# Nanobody replacements against 4a-hydroxytetrahydrobiopterin dehydratase

The target was 4a-hydroxytetrahydrobiopterin dehydratase from Thermoactinomycetaceae.

Target sequence: MKLSRREIENTLARFPGWRWENEALVKTFSFPAYMDGVHFAVRVAEEAERHDHHPDMLISYRNVTVTCTTHDTGGVTQRDVALIERIEQLMQS

Starting nanobody, numbered sequentially along the chain: DVQLQASGGGSVQAGGSLRLSCVASQNIYRFLIVGWYRQVPGSQRERVALIKFSTPEYAGSVEGRFTISRDNAKNSIYLQMNNLKPEDSAVYYCRARLFDDYWGQGTQVTVSS

Predicted structure:
């Protein structure tokens, strides 16, 4: 079920650096080296495959831009939020 | 699931050096974060050194004296400890993280004055 504006605002408050653009949640992650971003993207892809819910990912040198949306709803759902939580867990120290 | 085996601890006089090793049962390259922590009895386990992706980070108390490294081909994490001080005495634990934390069993470091 597509999230309301209020629900998206609450989500963004929980996850610094994510933004709501074009009916998707988007964040750009920066890394010290190109291959760090590639390794990060592979771990995200593995997680997406386990949950059968896949983001778009763009690798631009040392940046990885992750775009999460639920295409059949035309917007953001709890599946996107759950994936974002898993992605942020990869970044935790 | 993943098992870490720490070694290299021992007794040394202040000013001495030790090299800790941690061997993983699986390919260590899968873990985006690896590190070394230490614990003195009655205290919380504290971070000593961490590699997050390709960037090492150190506790202020050990910066300049300790060097963390990883060797993915050998499935190993290392901590080179130079200019050791009595306050460095602790049990040292290696750590590897993807979503869950995996910890070694610990190796004792004792630095005498």
């Amino acid at each position: 079920m597509k999230l309301s504006r209020r629900e998206i605002e609450n989500t963004l408050a929980r996850f610094p650096g994510w933004r709501w653009e074009n009916e998707a949640l988007v964040k750009t992650f920066s890394f010290p080296a190109y291959m760090d971003g590639v390794h990060f993207a592979v771990r995200v892809a593995e997680e997406a495959e386990r949950h059968d819910h896949h983001p778009d990912m763009l690798i631009s040198y040392r940046n990885v831009t992750v775009t999460c949306t639920t295409h059949d709803t035309g917007g953001v759902t709890q599946r996107d939020v759950a994936l974002i939580e898993r992605i942020e867990q990869l970044m935790q120290s | 699931d993943v098992q870490l085996q720490a070694s290299g601890g021992g007794s040394v006089q202040a000013g001495g050096s030790l090299r800790l090793s941690c061997v993983a049962s699986q390919n260590i390259y899968r873990f985006l974060i690896v590190g070394w922590y230490r614990q003195v009895p009655g205290s919380q386990r504290e971070r000593v050194a961490l590699i997050k992706f390709s960037t090492p980070e150190y506790a202020g108390s050990v910066e300049g004296r300790f060097t963390i490294s990883r060797d993915n081909a050998k499935n190993s994490i290392y901590l080179q400890m130079n200019n050791l001080k009595p306050e460095d005495s602790a049990v040292y634990y290696c750590r590897a993280r993807l979503f869950d934390d995996y910890w070694g069993q610990g190796t004792q470091v004792t630095v005498s004055s």

Every structure and effect described here was computed from a prediction of the interface, not measured.

1. The L32->V mutant was predicted to bind better and became the template, the best design so far and the base for further replacements. In CDR1, valine lay against target R43 and L90, as leucine had. Elsewhere, binder F53 gained target H39, and binder T55 gained contact with target P32 and a hydrogen bond to target D36, while binder L98 loosened from target R43 and L90. The shorter side chain may have let CDR2 settle closer.

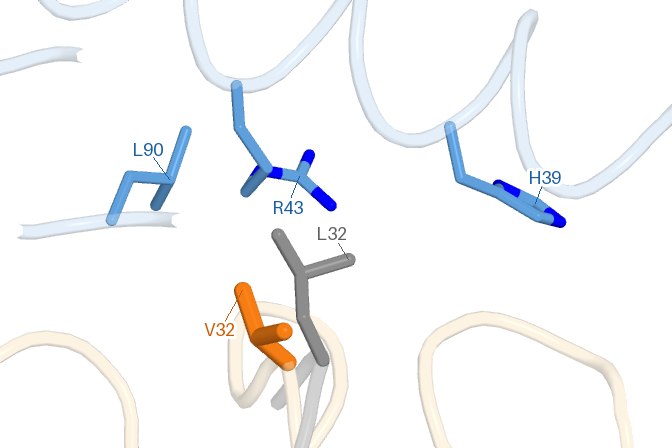
L32->V beside target H39, R43 and L90, with the old side chain gray, the new one orange and target residues blue. Here and below, any dashes link polar atoms that lie close in one sampled model; only those that persist from model to model count as bonds in the text.

2. For Y29->L + F53->L, the prediction was much weaker binding than the template. Binder Y29 in CDR1 had only grazed target R43, whereas binder F53 in CDR2 had nestled among target F31, D36, H39, F40 and M91. The mutant could not be placed reliably. Losing the ring from that largely hydrophobic pocket was the likelier cause, although neither replacement was tested alone.

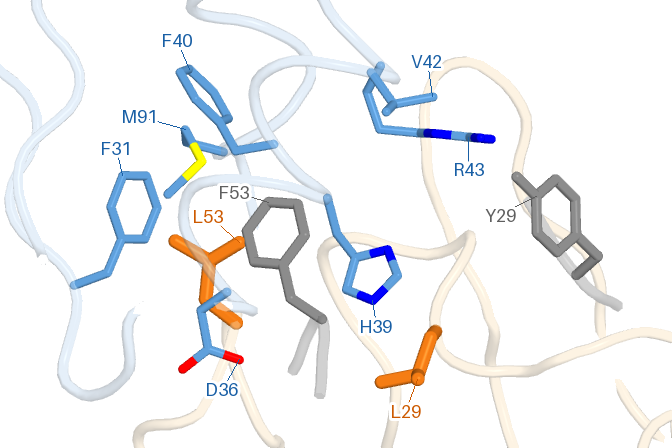
Y29->L + F53->L with target F31, D36, H39, F40, R43 and M91.

3. For this binder, I33->M was predicted to hinder binding. Isoleucine in CDR1 had rested on target S93, while methionine found no lasting partner. CDR2 also lost contacts with target P32, D36 and H39, which new ones from binder Y29 and L98 apparently did not offset. The stiffer, branched isoleucine may have helped brace the interface.

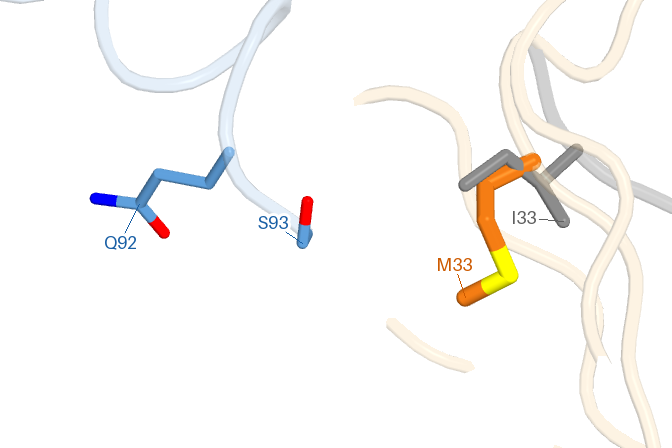
I33->M near target Q92 and S93.

4. Relative to the template, L98->V was expected to bind about the same and was not kept. Both side chains at this CDR3 position only brushed target R43 and L90, which suggested little dependence on their shape. Binder R97 lost a hydrogen bond to target Q92 at no evident cost.

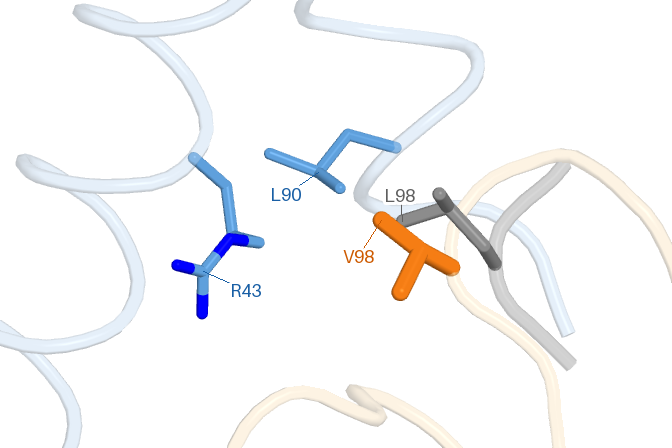
L98->V beside target R43 and L90.

5. Against the template, F53->V + T55->Y lost heavily on predicted affinity. In CDR2, F53 had filled the pocket around target F31, F40 and M91, and binder T55 had touched target P32 and hydrogen-bonded to target D36. No dependable binding arrangement emerged. Valine may have underfilled the pocket, or tyrosine crowded its rim, but the effects could not be separated.

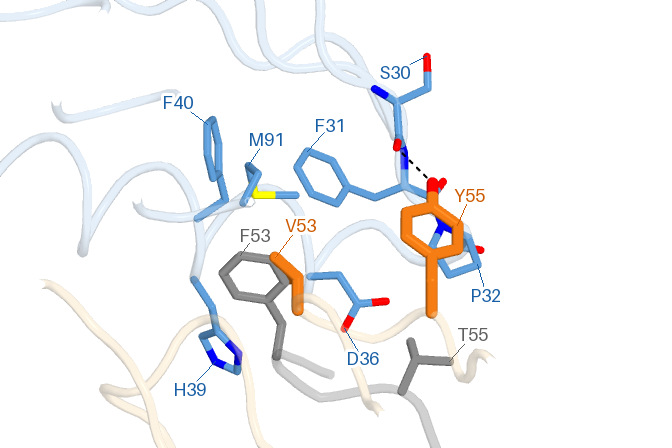
F53->V + T55->Y with target F31, P32, D36, H39, F40 and M91.

6. The T55->V mutant was predicted to bind worse and was dropped. Valine is close to threonine in shape and stayed against target P32, but it lacks the hydroxyl, and this position's hydrogen bonding to target D36 disappeared. A nonpolar group beside that carboxylate was probably unfavorable, even though binder L98 regained contact with target R43 and L90.

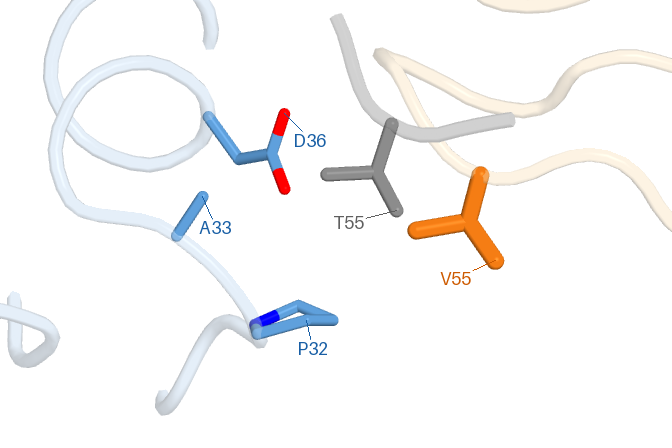
T55->V beside target P32, A33 and D36.

7. For R97->K + L98->A, the prediction was stronger binding, and this CDR3 mutant became the template. Arginine had hydrogen-bonded to the backbone of target Q89 and Q92 and engaged the Q92 side chain. Lysine bonded to the backbone of target Q89, L90 and Q92, where its compact charged tip plausibly suited the carbonyls at the helix end. Alanine only skimmed target L90. Binder F99 gained target R43 but no longer lay against target Q89, and binder T55 lost target P32 and a hydrogen bond to target D36. Neither replacement could be credited alone.

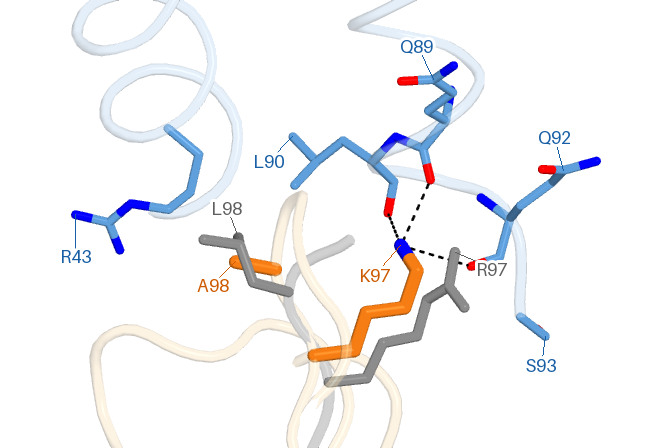
R97->K + L98->A with target R43, Q89, L90, Q92 and S93.

8. For this binder, Y29->G was neutral for predicted binding and was not carried forward. Tyrosine had made a backbone hydrogen bond with target H39, whereas glycine held no consistent contact. Both the ring and that bond seemed dispensable.

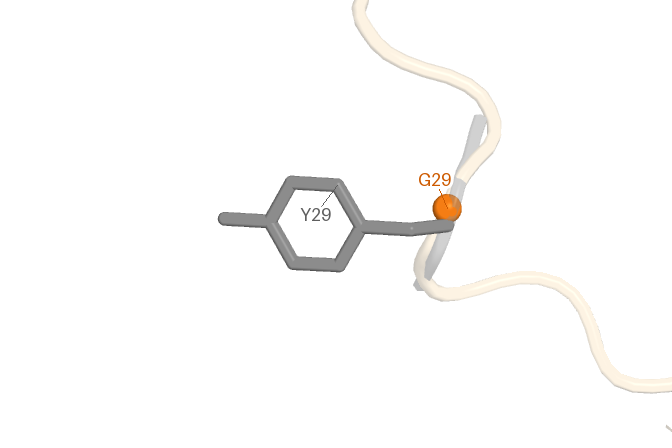
Y29->G, with no target residue close enough to draw.

9. Relative to the template, F31->E in the binder's CDR1 was expected to bind worse. Phenylalanine had only lightly met target H39, glutamate made no stable contact, and binder R30 gained contact with target R43. These changes did not explain the loss, although the ring may have supported the loop's shape.

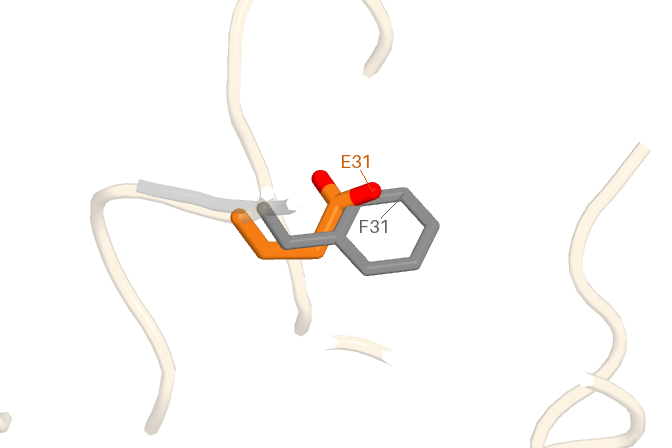
Binder F31->E, with no target residue within drawing range.

10. Against the template, Y29->M tied on predicted affinity, so tyrosine stayed. The backbone hydrogen bond with target H39 gave way to glancing contact with target H39 and R43. As with glycine, the position appeared tolerant.

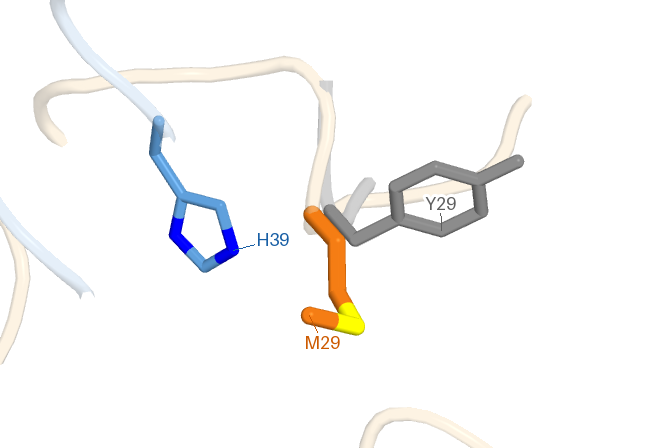
Y29->M beside target H39.

11. The R30->Y mutant was predicted to bind better and became the template. Arginine in CDR1 had made only faint contact with target H39 and R43. Tyrosine lay against target R43 and formed a backbone hydrogen bond with it, while binder Y29 settled onto target H39. The likely benefit was exchanging a positive charge near the target's arginine for a ring that could rest against it.

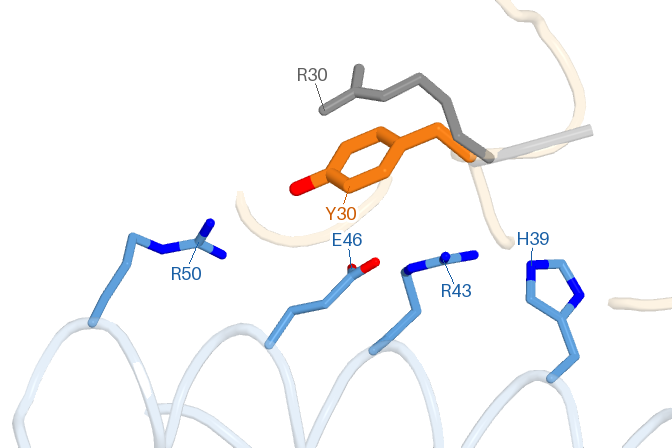
R30->Y with target H39, R43, E46 and R50.

12. For K52->Y + F99->K, the prediction was sharply reduced binding. Binder K52 in CDR2 had hydrogen-bonded to target S93 and the target M91 backbone. Binder F99 in CDR3 had sat among target R43, E47, R86 and L90. The mutant had no trustworthy placement. Lysine may have been repelled by the target's arginines, and tyrosine may have broken the bonds near its C terminus, but neither effect was isolated.

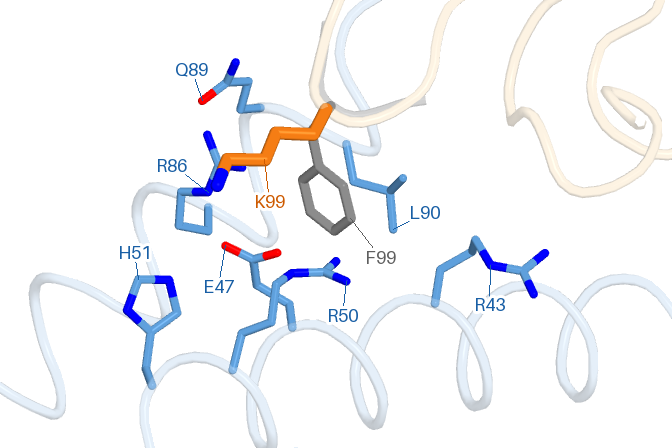
F99->K, laid onto the earlier design's pose, with target R43, E47, R86, Q89 and L90.

13. For this binder, V32->L was predicted to hinder binding. Valine had touched only target L90, and the restored leucine also reached target H39 and R43. However, binder F53 lost target F40, and binder S54 lost its backbone hydrogen bond with target D36. As in the first mutant, extra bulk here seemed to compromise the seating of CDR2.

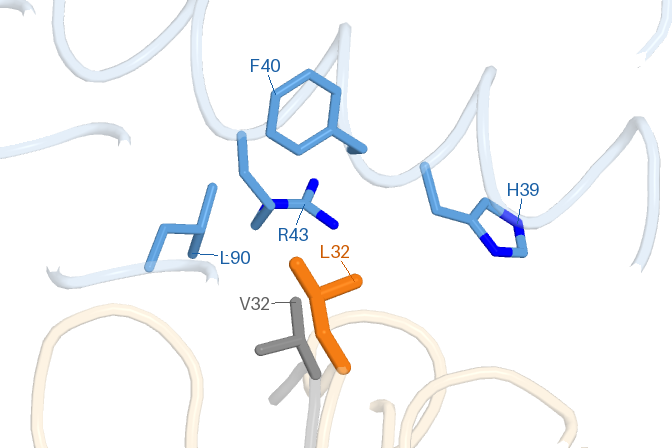
V32->L with target H39, F40, R43 and L90.

14. Relative to the template, D101->E was expected to bind about equally well and was not adopted. Neither side chain at this CDR3 position engaged the target consistently, and the charge was unchanged, which probably explained the tie.

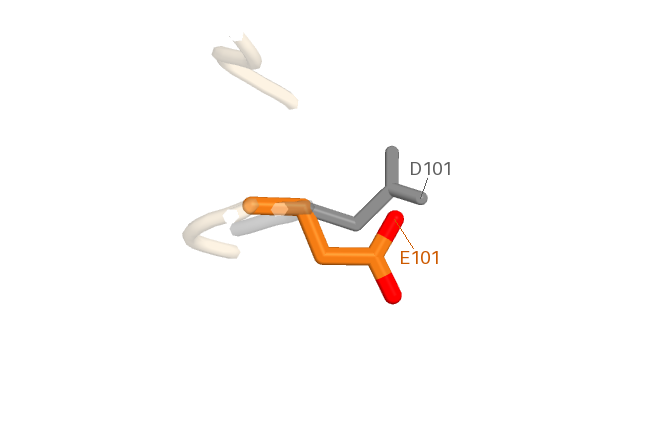
D101->E, with no target residue near enough to show.

15. Against the template, F53->M + F99->R lost by a wide margin on predicted affinity. The binder gave up both the ring beside target F31, F40 and M91 and the ring beside target R43, R86 and L90, and no convincing complex was found. Flexible methionine and charged arginine were plausibly poor substitutes, though their shares of the loss were unknown.

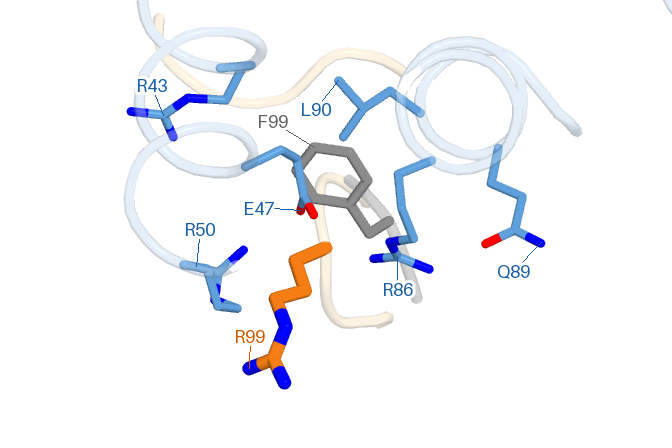
F99->R with target R43, E47, R50, R86, Q89 and L90.

16. The Y29->E + F99->L mutant was predicted to bind far worse and was dropped. Glutamate lost tyrosine's contacts with target H39 and merely grazed target R43. Leucine touched target E47, Q89 and L90 and kept the backbone hydrogen bond with Q89, but no longer reached target R43 or R86. The earlier tolerance at binder position 29 pointed toward the loss of F99, although an added negative charge could also have mattered.

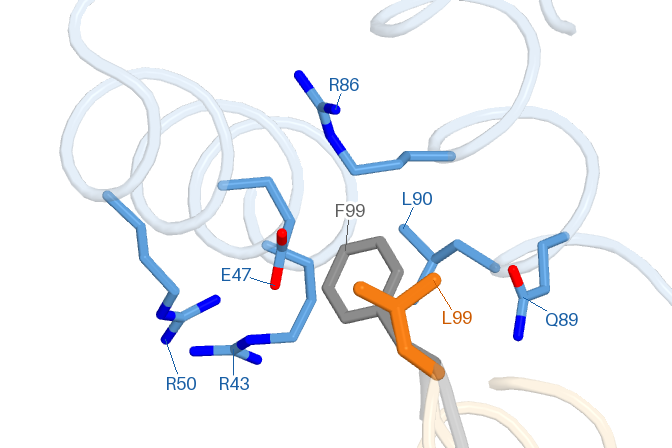
F99->L with target R43, E47, R50, R86, Q89 and L90.

The best design was mutant 11, carrying R30->Y + L32->V + R97->K + L98->A. It was predicted to bind far better than the starting nanobody, with moderate confidence in the modelled interface.

Final sequence: DVQLQASGGGSVQAGGSLRLSCVASQNIYYFVIVGWYRQVPGSQRERVALIKFSTPEYAGSVEGRFTISRDNAKNSIYLQMNNLKPEDSAVYYCRAKAFDDYWGQGTQVTVSS

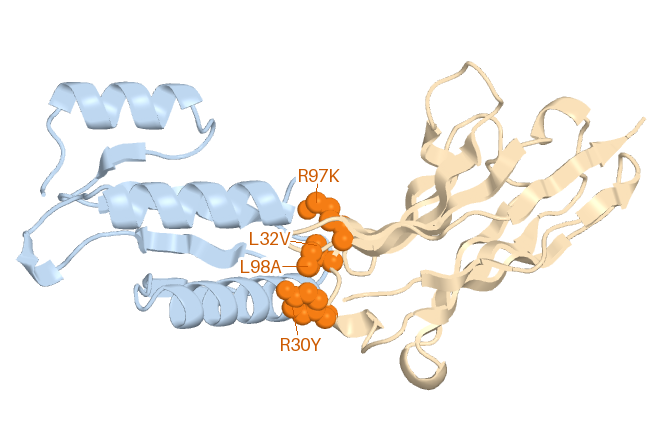
The final complex, with the target pale blue, the binder pale orange and side chains that differ from the start as orange spheres.

Against this target, the predictions favored aromatic anchors at binder F53, in the pocket around target F31, F40 and M91, and at binder F99, among target R43, E47, R86 and L90. Every mutant that replaced either fared far worse, although each also carried another replacement. Hydrogen bonds surrounded these anchors: binder S54 met target D36, and binder K52 and K97 held the target's C-terminal backbone, with K97 favored in combination with A98.

In CDR1, the predictions preferred tyrosine to arginine at position 30, facing target R43, and valine to the bulkier leucine at 32. They argued against glutamate at binder position 31, methionine at 33 and valine in place of the polar threonine at 55. Binder positions 29, 98 and 101 tolerated the single replacements tried, without predicted gain.